# Substitutions in a minibinder against an endoribonuclease L-PSP family protein

Target, an endoribonuclease L-PSP family protein: MKTNYINPENMVKPRGYSQAISVKGNHQTIYIGGQNAVDEEGVLVGKGDLKKQTEQVLSNINKILEECHAKLENVVKFNIYLVQGQNPQEGFQVFQEKWKGNINFPTVTVLFISGLGNPDWLVEIDAVAITPE

Starting minibinder: STPEERAEAIFKEFLKEAGLEGVDENSPRYKMARDLMLNALLDSGAVESDDEAAINFALMIPSVVILQILQ

In silico complex, binder last:
Amino acid sequence: MKTNYINPENMVKPRGYSQAISVKGNHQTIYIGGQNAVDEEGVLVGKGDLKKQTEQVLSNINKILEECHAKLENVVKFNIYLVQGQNPQEGFQVFQEKWKGNINFPTVTVLFISGLGNPDWLVEIDAVAITPE
Amino acid sequence: STPEERAEAIFKEFLKEAGLEGVDENSPRYKMARDLMLNALLDSGAVESDDEAAINFALMIPSVVILQILQ
Repeated sequence: MKTNYINPENMVKPRGYSQAISVKGNHQTIYIGGQNAVDEEGVLVGKGDLKKQTEQVLSNINKILEECHAKLENVVKFNIYLVQGQNPQEGFQVFQEKWKGNINFPTVTVLFISGLGNPDWLVEIDAVAITPE
Repeated sequence: STPEERAEAIFKEFLKEAGLEGVDENSPRYKMARDLMLNALLDSGAVESDDEAAINFALMIPSVVILQILQ
């Protein structure tokens, strides 16, 4: 498996993310479905609290990664869906703690949306991770 | 210099690197972008070191959103 982090010099210099990532050779690709701020019983965690909801969402993603013998640093793509009207910085703080010490950054998309399937959900995150075979 | 002054300098350099120095500093979108970056840098404590890696980690998600606001 060979992973290349692609940041062309004729584009805006990214700070804390990659413009693109290419992966060549034999590897496992893990498609992580959209995660919401629910516990193992499906019950909302952190009502009205974007920081707590983001912590729970990333915890759920990490549980999926562990089942695949992977880690957050194996994520090559995050898609982040934030309900409008939030202070987005409260969610962003959570990512900083989780990425502390990593030198390779994923590709990132952030969207501000009108709502999620449950109106109490403030954030949804899906991801793609890669590991060697 | 104060942490706030250092965060302001980082924001100004970010604008220069992104080709966004022409945005009206009095506009609501400029103020929103500035507040997002300053809060990310100050909340993380990244401005307490000259470590570019620490600054990049603090800006991981905020930088994406700041570009959306200003471009």

All structures and outcomes below were computational predictions, with no confirmation by experiment.

## The hydrophobic patch and the target's K13 and R15

The first trial, F14Y/V64A, greatly underperformed the starting design in silico. The binder's F14 had rested against target R15, and its V64 against target Y17 and V108. The variant could not be placed reliably on the target, so neither the added hydroxyl nor the smaller side chain could be singled out.

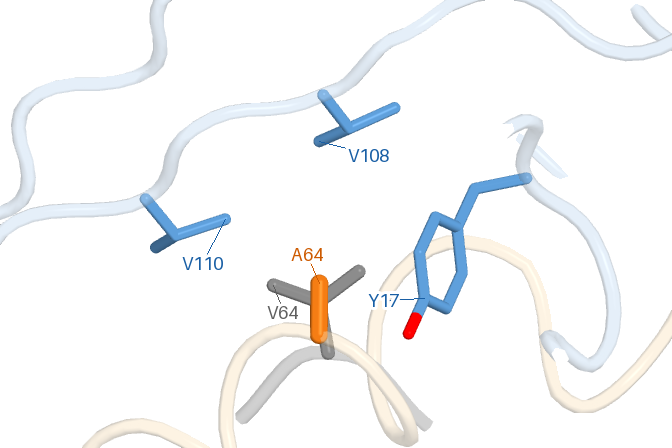
V64A beside target Y17, V108 and V110, with the old side chain gray, the new one orange and target residues blue. Only one of the repeated predictions is pictured each time, with dashes for its possible hydrogen bonds; the discussion ignores those that don't recur across predictions.

I61L was predicted to be helpful and became the current lead. Like isoleucine, leucine in this binder loop nestled against target I80, F92, F95 and V108, while the neighboring M60 gained a backbone hydrogen bond to target Q96. The different branching may have let the loop settle more comfortably on this hydrophobic patch.

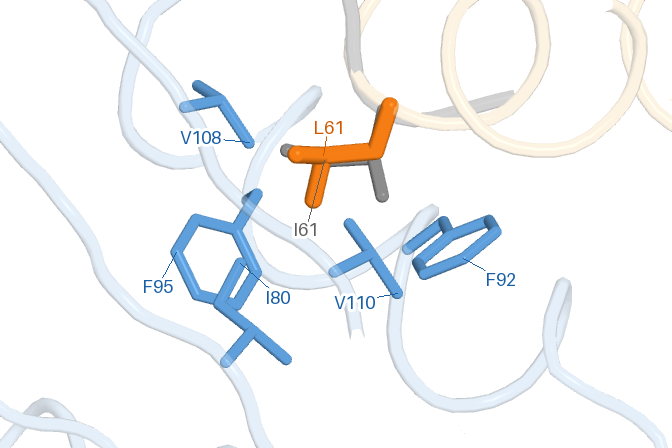
I61L among target I80, F92, F95, V108 and V110.

E17V, in the binder's helix 1, underperformed in silico. Glutamate had formed a salt bridge with target R15, whereas valine found no lasting contact. The binder's E52 also lost its salt bridge to target K13, and both E52 and N56 lost packing against R15, suggesting that these interactions supported one another.

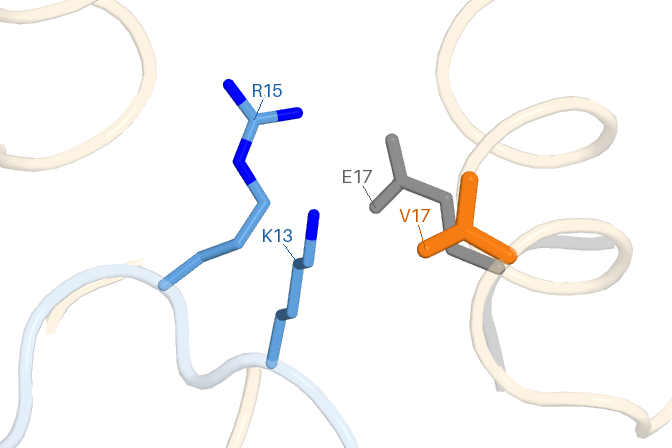
E17V near target K13 and R15.

## Helices 2 and 4

L67A was predicted to be very harmful. This helix 4 leucine had only grazed target V12 and Y17, and alanine still brushed Y17, so direct contacts hardly explained so large a drop. Farther away, the binder's E52 and N56 lost some of their contacts with the target's K13 and R15.

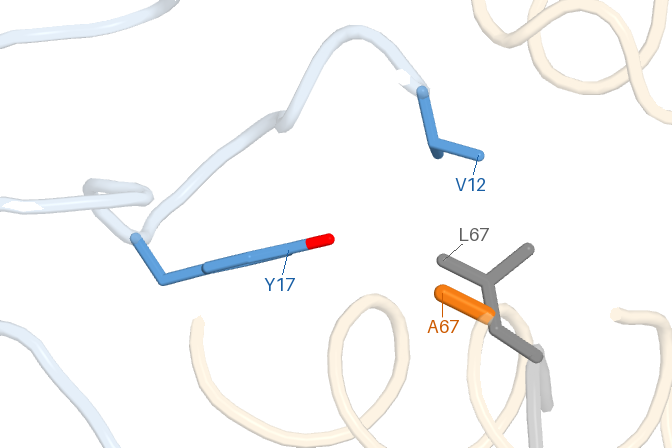
L67A beside target V12 and Y17.

L67F underperformed the current lead in silico. The ring made fuller contact with target V12 than leucine had, but the binder's F14 and E52 stopped packing against target R15. Accommodating the bulk may have shifted the binder.

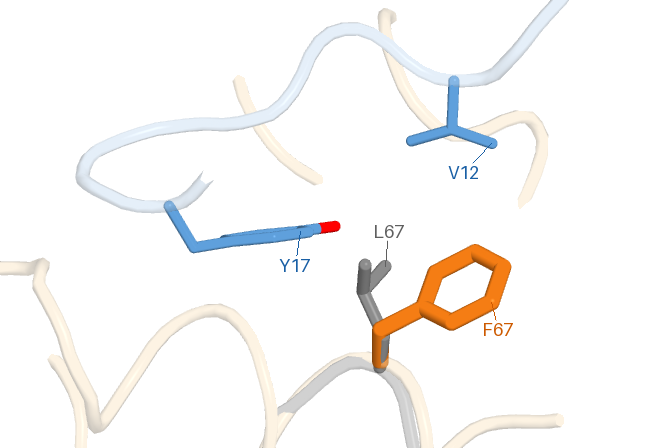
L67F beside target V12 and Y17.

In helix 2, A40L was predicted to be harmful. Alanine had scarcely reached target Q89, whereas leucine lay against Q89, F92, Q93 and Q96, and the binder's L36 and N39 gained contacts too. However, binder E52 lost its salt bridge to target K13, and packing around R15 thinned. The gain on one side apparently came at the other's expense.

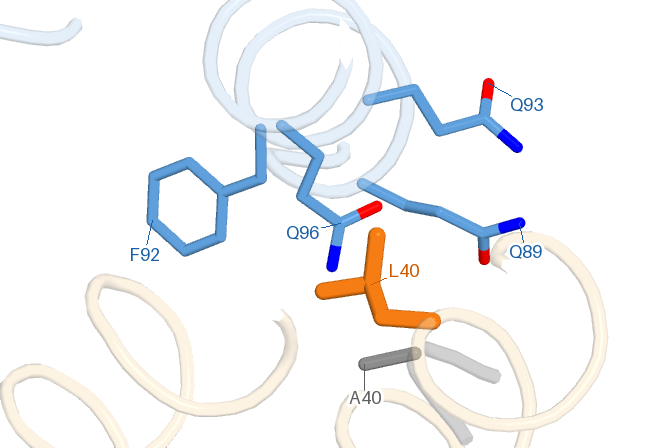
A40L facing target Q89, F92, Q93 and Q96.

S63Y outperformed the current lead in silico and was carried forward with I61L. The helix 4 serine's hydrogen bond to the backbone of target R15 disappeared, as did packing on R15 by binder E52 and L59, but tyrosine kept contact with that arginine. Binder E17 and V64 gained packing against target K13 and V108, respectively. A broad aromatic face plausibly suited the long arginine side chain.

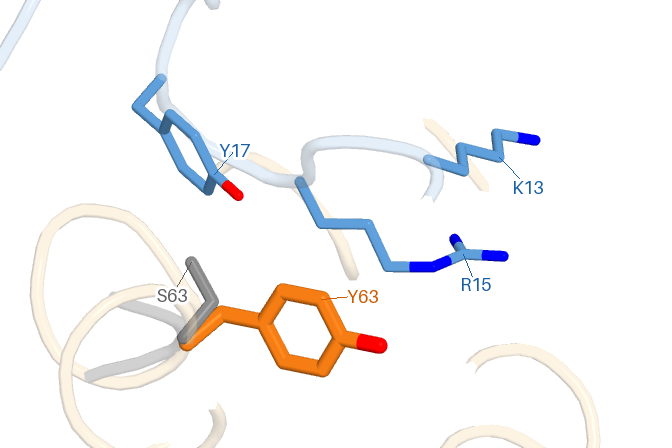
S63Y near target K13, R15 and Y17.

P62K, at the start of helix 4, was predicted to be harmful. Lysine retained proline's contact with target F92 and hydrogen-bonded to Q96, but the binder's M60 lost its backbone bond to that glutamine. A flexible, charged side chain may have competed for Q96 while suiting the hydrophobic surroundings poorly.

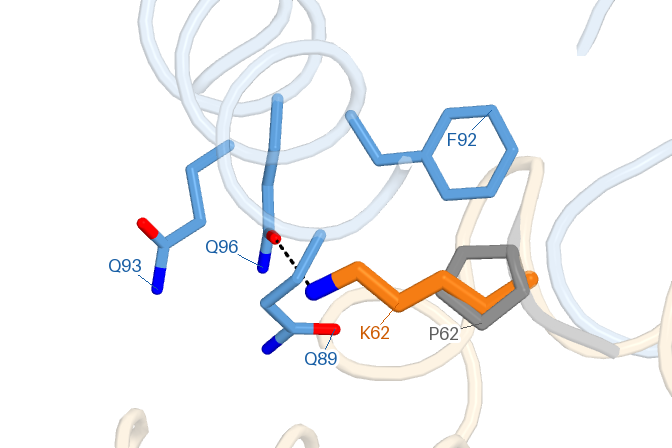
P62K near target Q89, F92, Q93 and Q96.

## Helix 3 and the target's V12 to Y17 stretch

With F57N, the design outperformed its predecessor in silico and became the current lead. The helix 3 phenylalanine had leaned on target Q96, W99, K100 and F105, whereas asparagine hydrogen-bonded to the backbone of Q96 and W99. Binder N56 also gained contact with target F105, and M60 with target F95. The small amide probably satisfied exposed backbone groups at the end of the target helix.

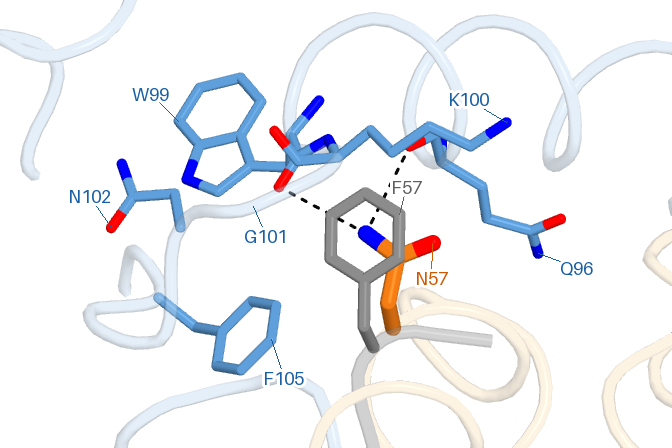
F57N beside target Q96, W99, K100, G101, N102 and F105.

The pair V64T/Q71F was predicted to be harmful. Threonine preserved valine's contacts with target Y17 and V108, and the terminal phenylalanine pressed against target V12, which glutamine had only skimmed. A hydroxyl on a hydrophobic surface could have been costly, but the trial did not separate the substitutions.

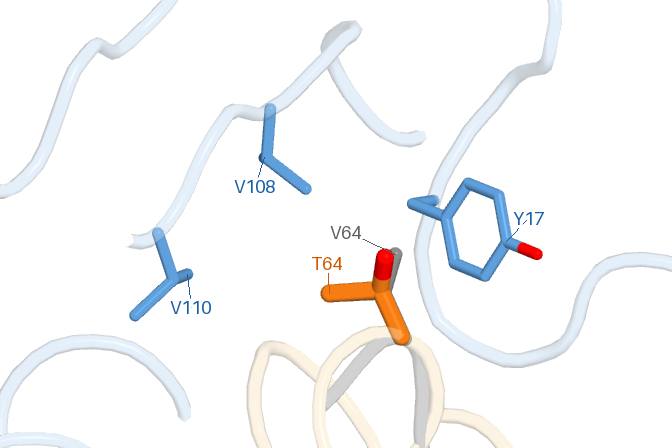
V64T beside target Y17, V108 and V110.

A53R was predicted to be harmless but offered no advantage, and was not kept. Arginine turned a marginal contact between helix 3 and target I103 into fuller packing, which seemed to matter little.

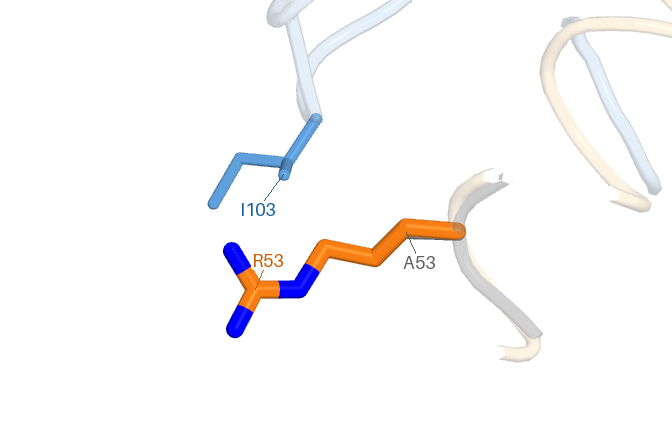
A53R next to target I103.

E17Y/D43T underperformed by a wide margin in silico. The new tyrosine still touched target K13, but the salt bridge to R15 vanished, along with binder F14's packing there. Position 43 in helix 2 remained peripheral. New contacts from binder N57 and Y63 did not compensate, and the lost charge was the likelier cause, given E17V.

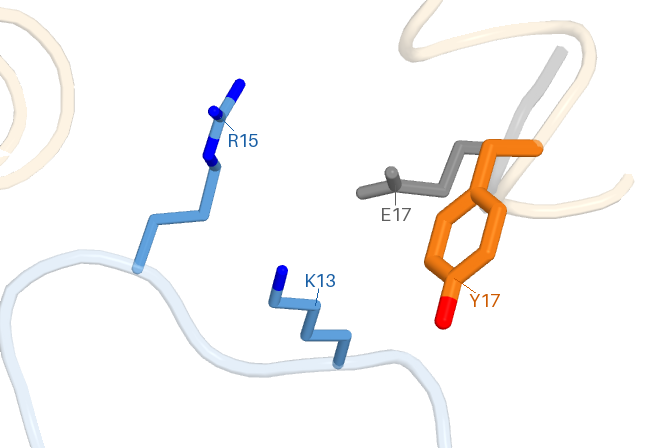
E17Y near target K13 and R15.

L67V performed about as well as the current lead in silico, and leucine stayed. Valine maintained the contact with target V12, while binder A18 and N57 gained packing and V65 lost its contact with target F92. Taken with the alanine and phenylalanine trials, this suggested that position 67 favored a medium-sized aliphatic side chain.

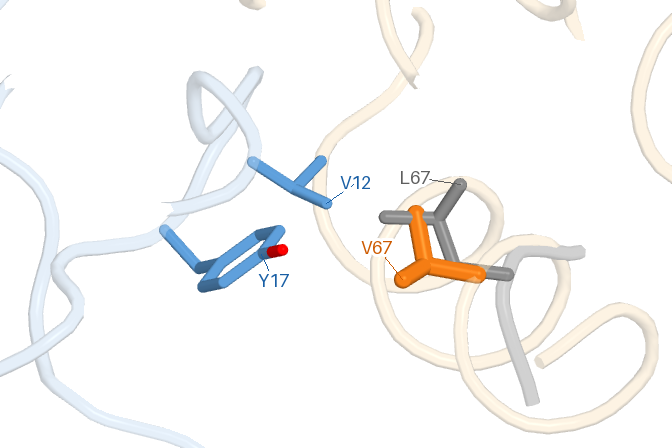
L67V beside target V12 and Y17.

## The central loop and the surrounding helices

N57H/L61N was predicted to be harmful. Histidine retained the hydrogen bonds to the backbone of target Q96 and W99 and added packing. Asparagine at 61, however, touched only target F92, giving up I80, F95 and V108. Placing a polar amide on that hydrophobic patch was the more probable cause, though it was not tested alone.

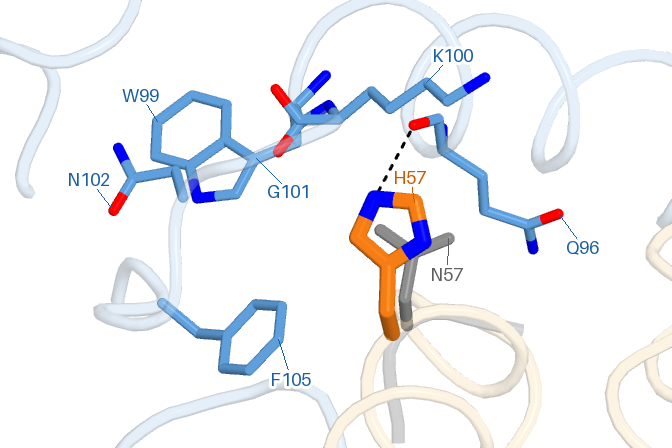
N57H beside target Q96, W99, K100, G101, N102 and F105.

D43E/E52K underperformed in silico. The longer glutamate at 43 hydrogen-bonded to target Q89 and Q93, which aspartate had hardly reached. Lysine at 52 forfeited the salt bridges with target K13 and R15, and binder N56 lost packing against target R15 and F105. The charge reversal likely outweighed the new bonds.

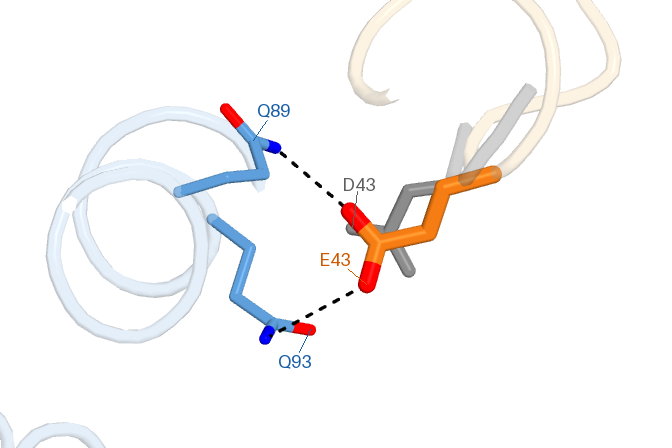
D43E facing target Q89 and Q93.

Predictions marked E17R/D43H as very harmful. Histidine engaged target Q93 through packing and a hydrogen bond, but arginine put a positive charge beside target R15 where the salt bridge had been. Binder F14 also lost contact with R15. Repulsion plausibly dominated, despite gains by binder N57, M60 and Y63.

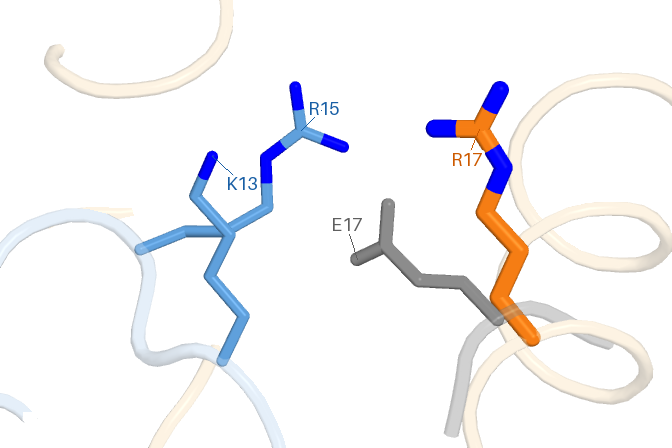
E17R near target K13 and R15.

N39S/P62V outperformed the current lead in silico, and both substitutions were kept. In helix 2, asparagine had lightly touched target N87 and Q89, and serine brushed only Q89. Valine sat against target F92, as proline had. These similar contacts neither explained the gain nor showed which substitution produced it.

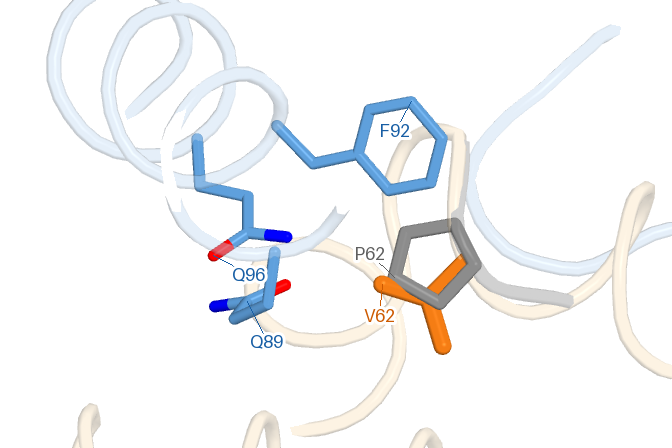
P62V near target Q89, F92 and Q96.

E17V/A18M was predicted to be severely harmful. Binder E17 had touched target K13 and paired with R15, while A18 had just reached target V12. No dependable arrangement of the complex emerged. Losing the salt bridge probably contributed, but methionine's share remained unknown.

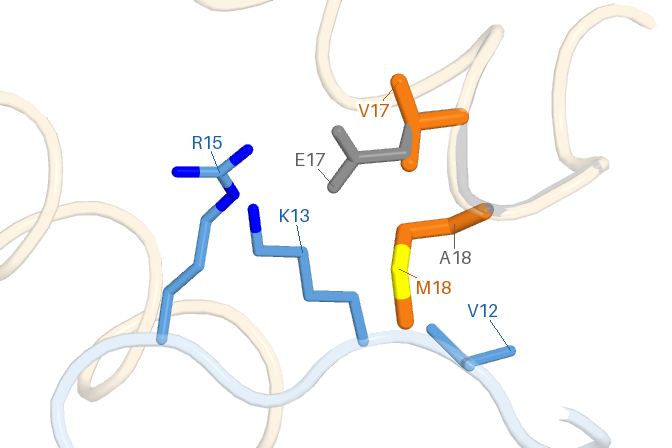
E17V/A18M laid onto the earlier design's pose, near target V12, K13 and R15.

## The whole interface

The best design carried N39S/F57N/I61L/P62V/S63Y. It far outperformed the start in silico, and its interface was predicted with confidence.

Final sequence: STPEERAEAIFKEFLKEAGLEGVDENSPRYKMARDLMLSALLDSGAVESDDEAAINNALMLVYVVILQILQ

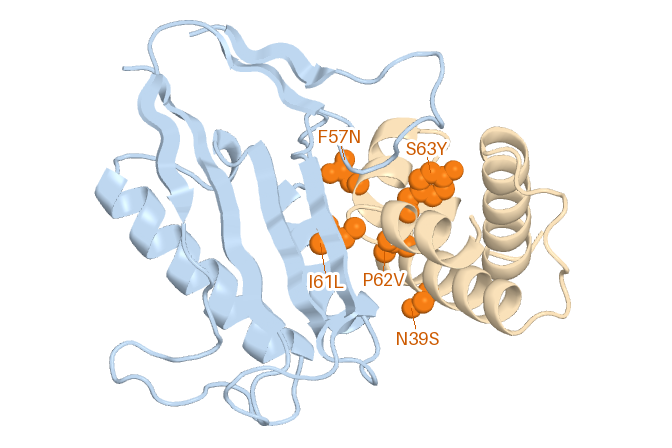
The final complex, with the target pale blue, the binder pale orange and side chains that differ from the start as orange spheres.

The predictions favored a binder with acidic residues at 17 and 52 facing the target's K13 and R15, and aromatic residues at 14 and 63 against R15. On the target's hydrophobic patch around F92 and V108, they favored leucine at binder position 61, accompanied in the best design by M60 and valines at 62, 64 and 65. Binder position 57 did better with an asparagine bonded to the target backbone than with phenylalanine, and position 67 suited leucine or valine beside target V12.

The predictions argued against removing or reversing the negative charges at 17 and 52, putting polar side chains at 61 or 64, or placing lysine at 62, although the evidence for 52, 61 and 64 came from paired substitutions. Alanine or phenylalanine at 67 and leucine at 40 were also disfavored. Extra contacts from helix 2 to the target's glutamines did not improve the modelled binding when a salt bridge to K13 or R15 was lost alongside them.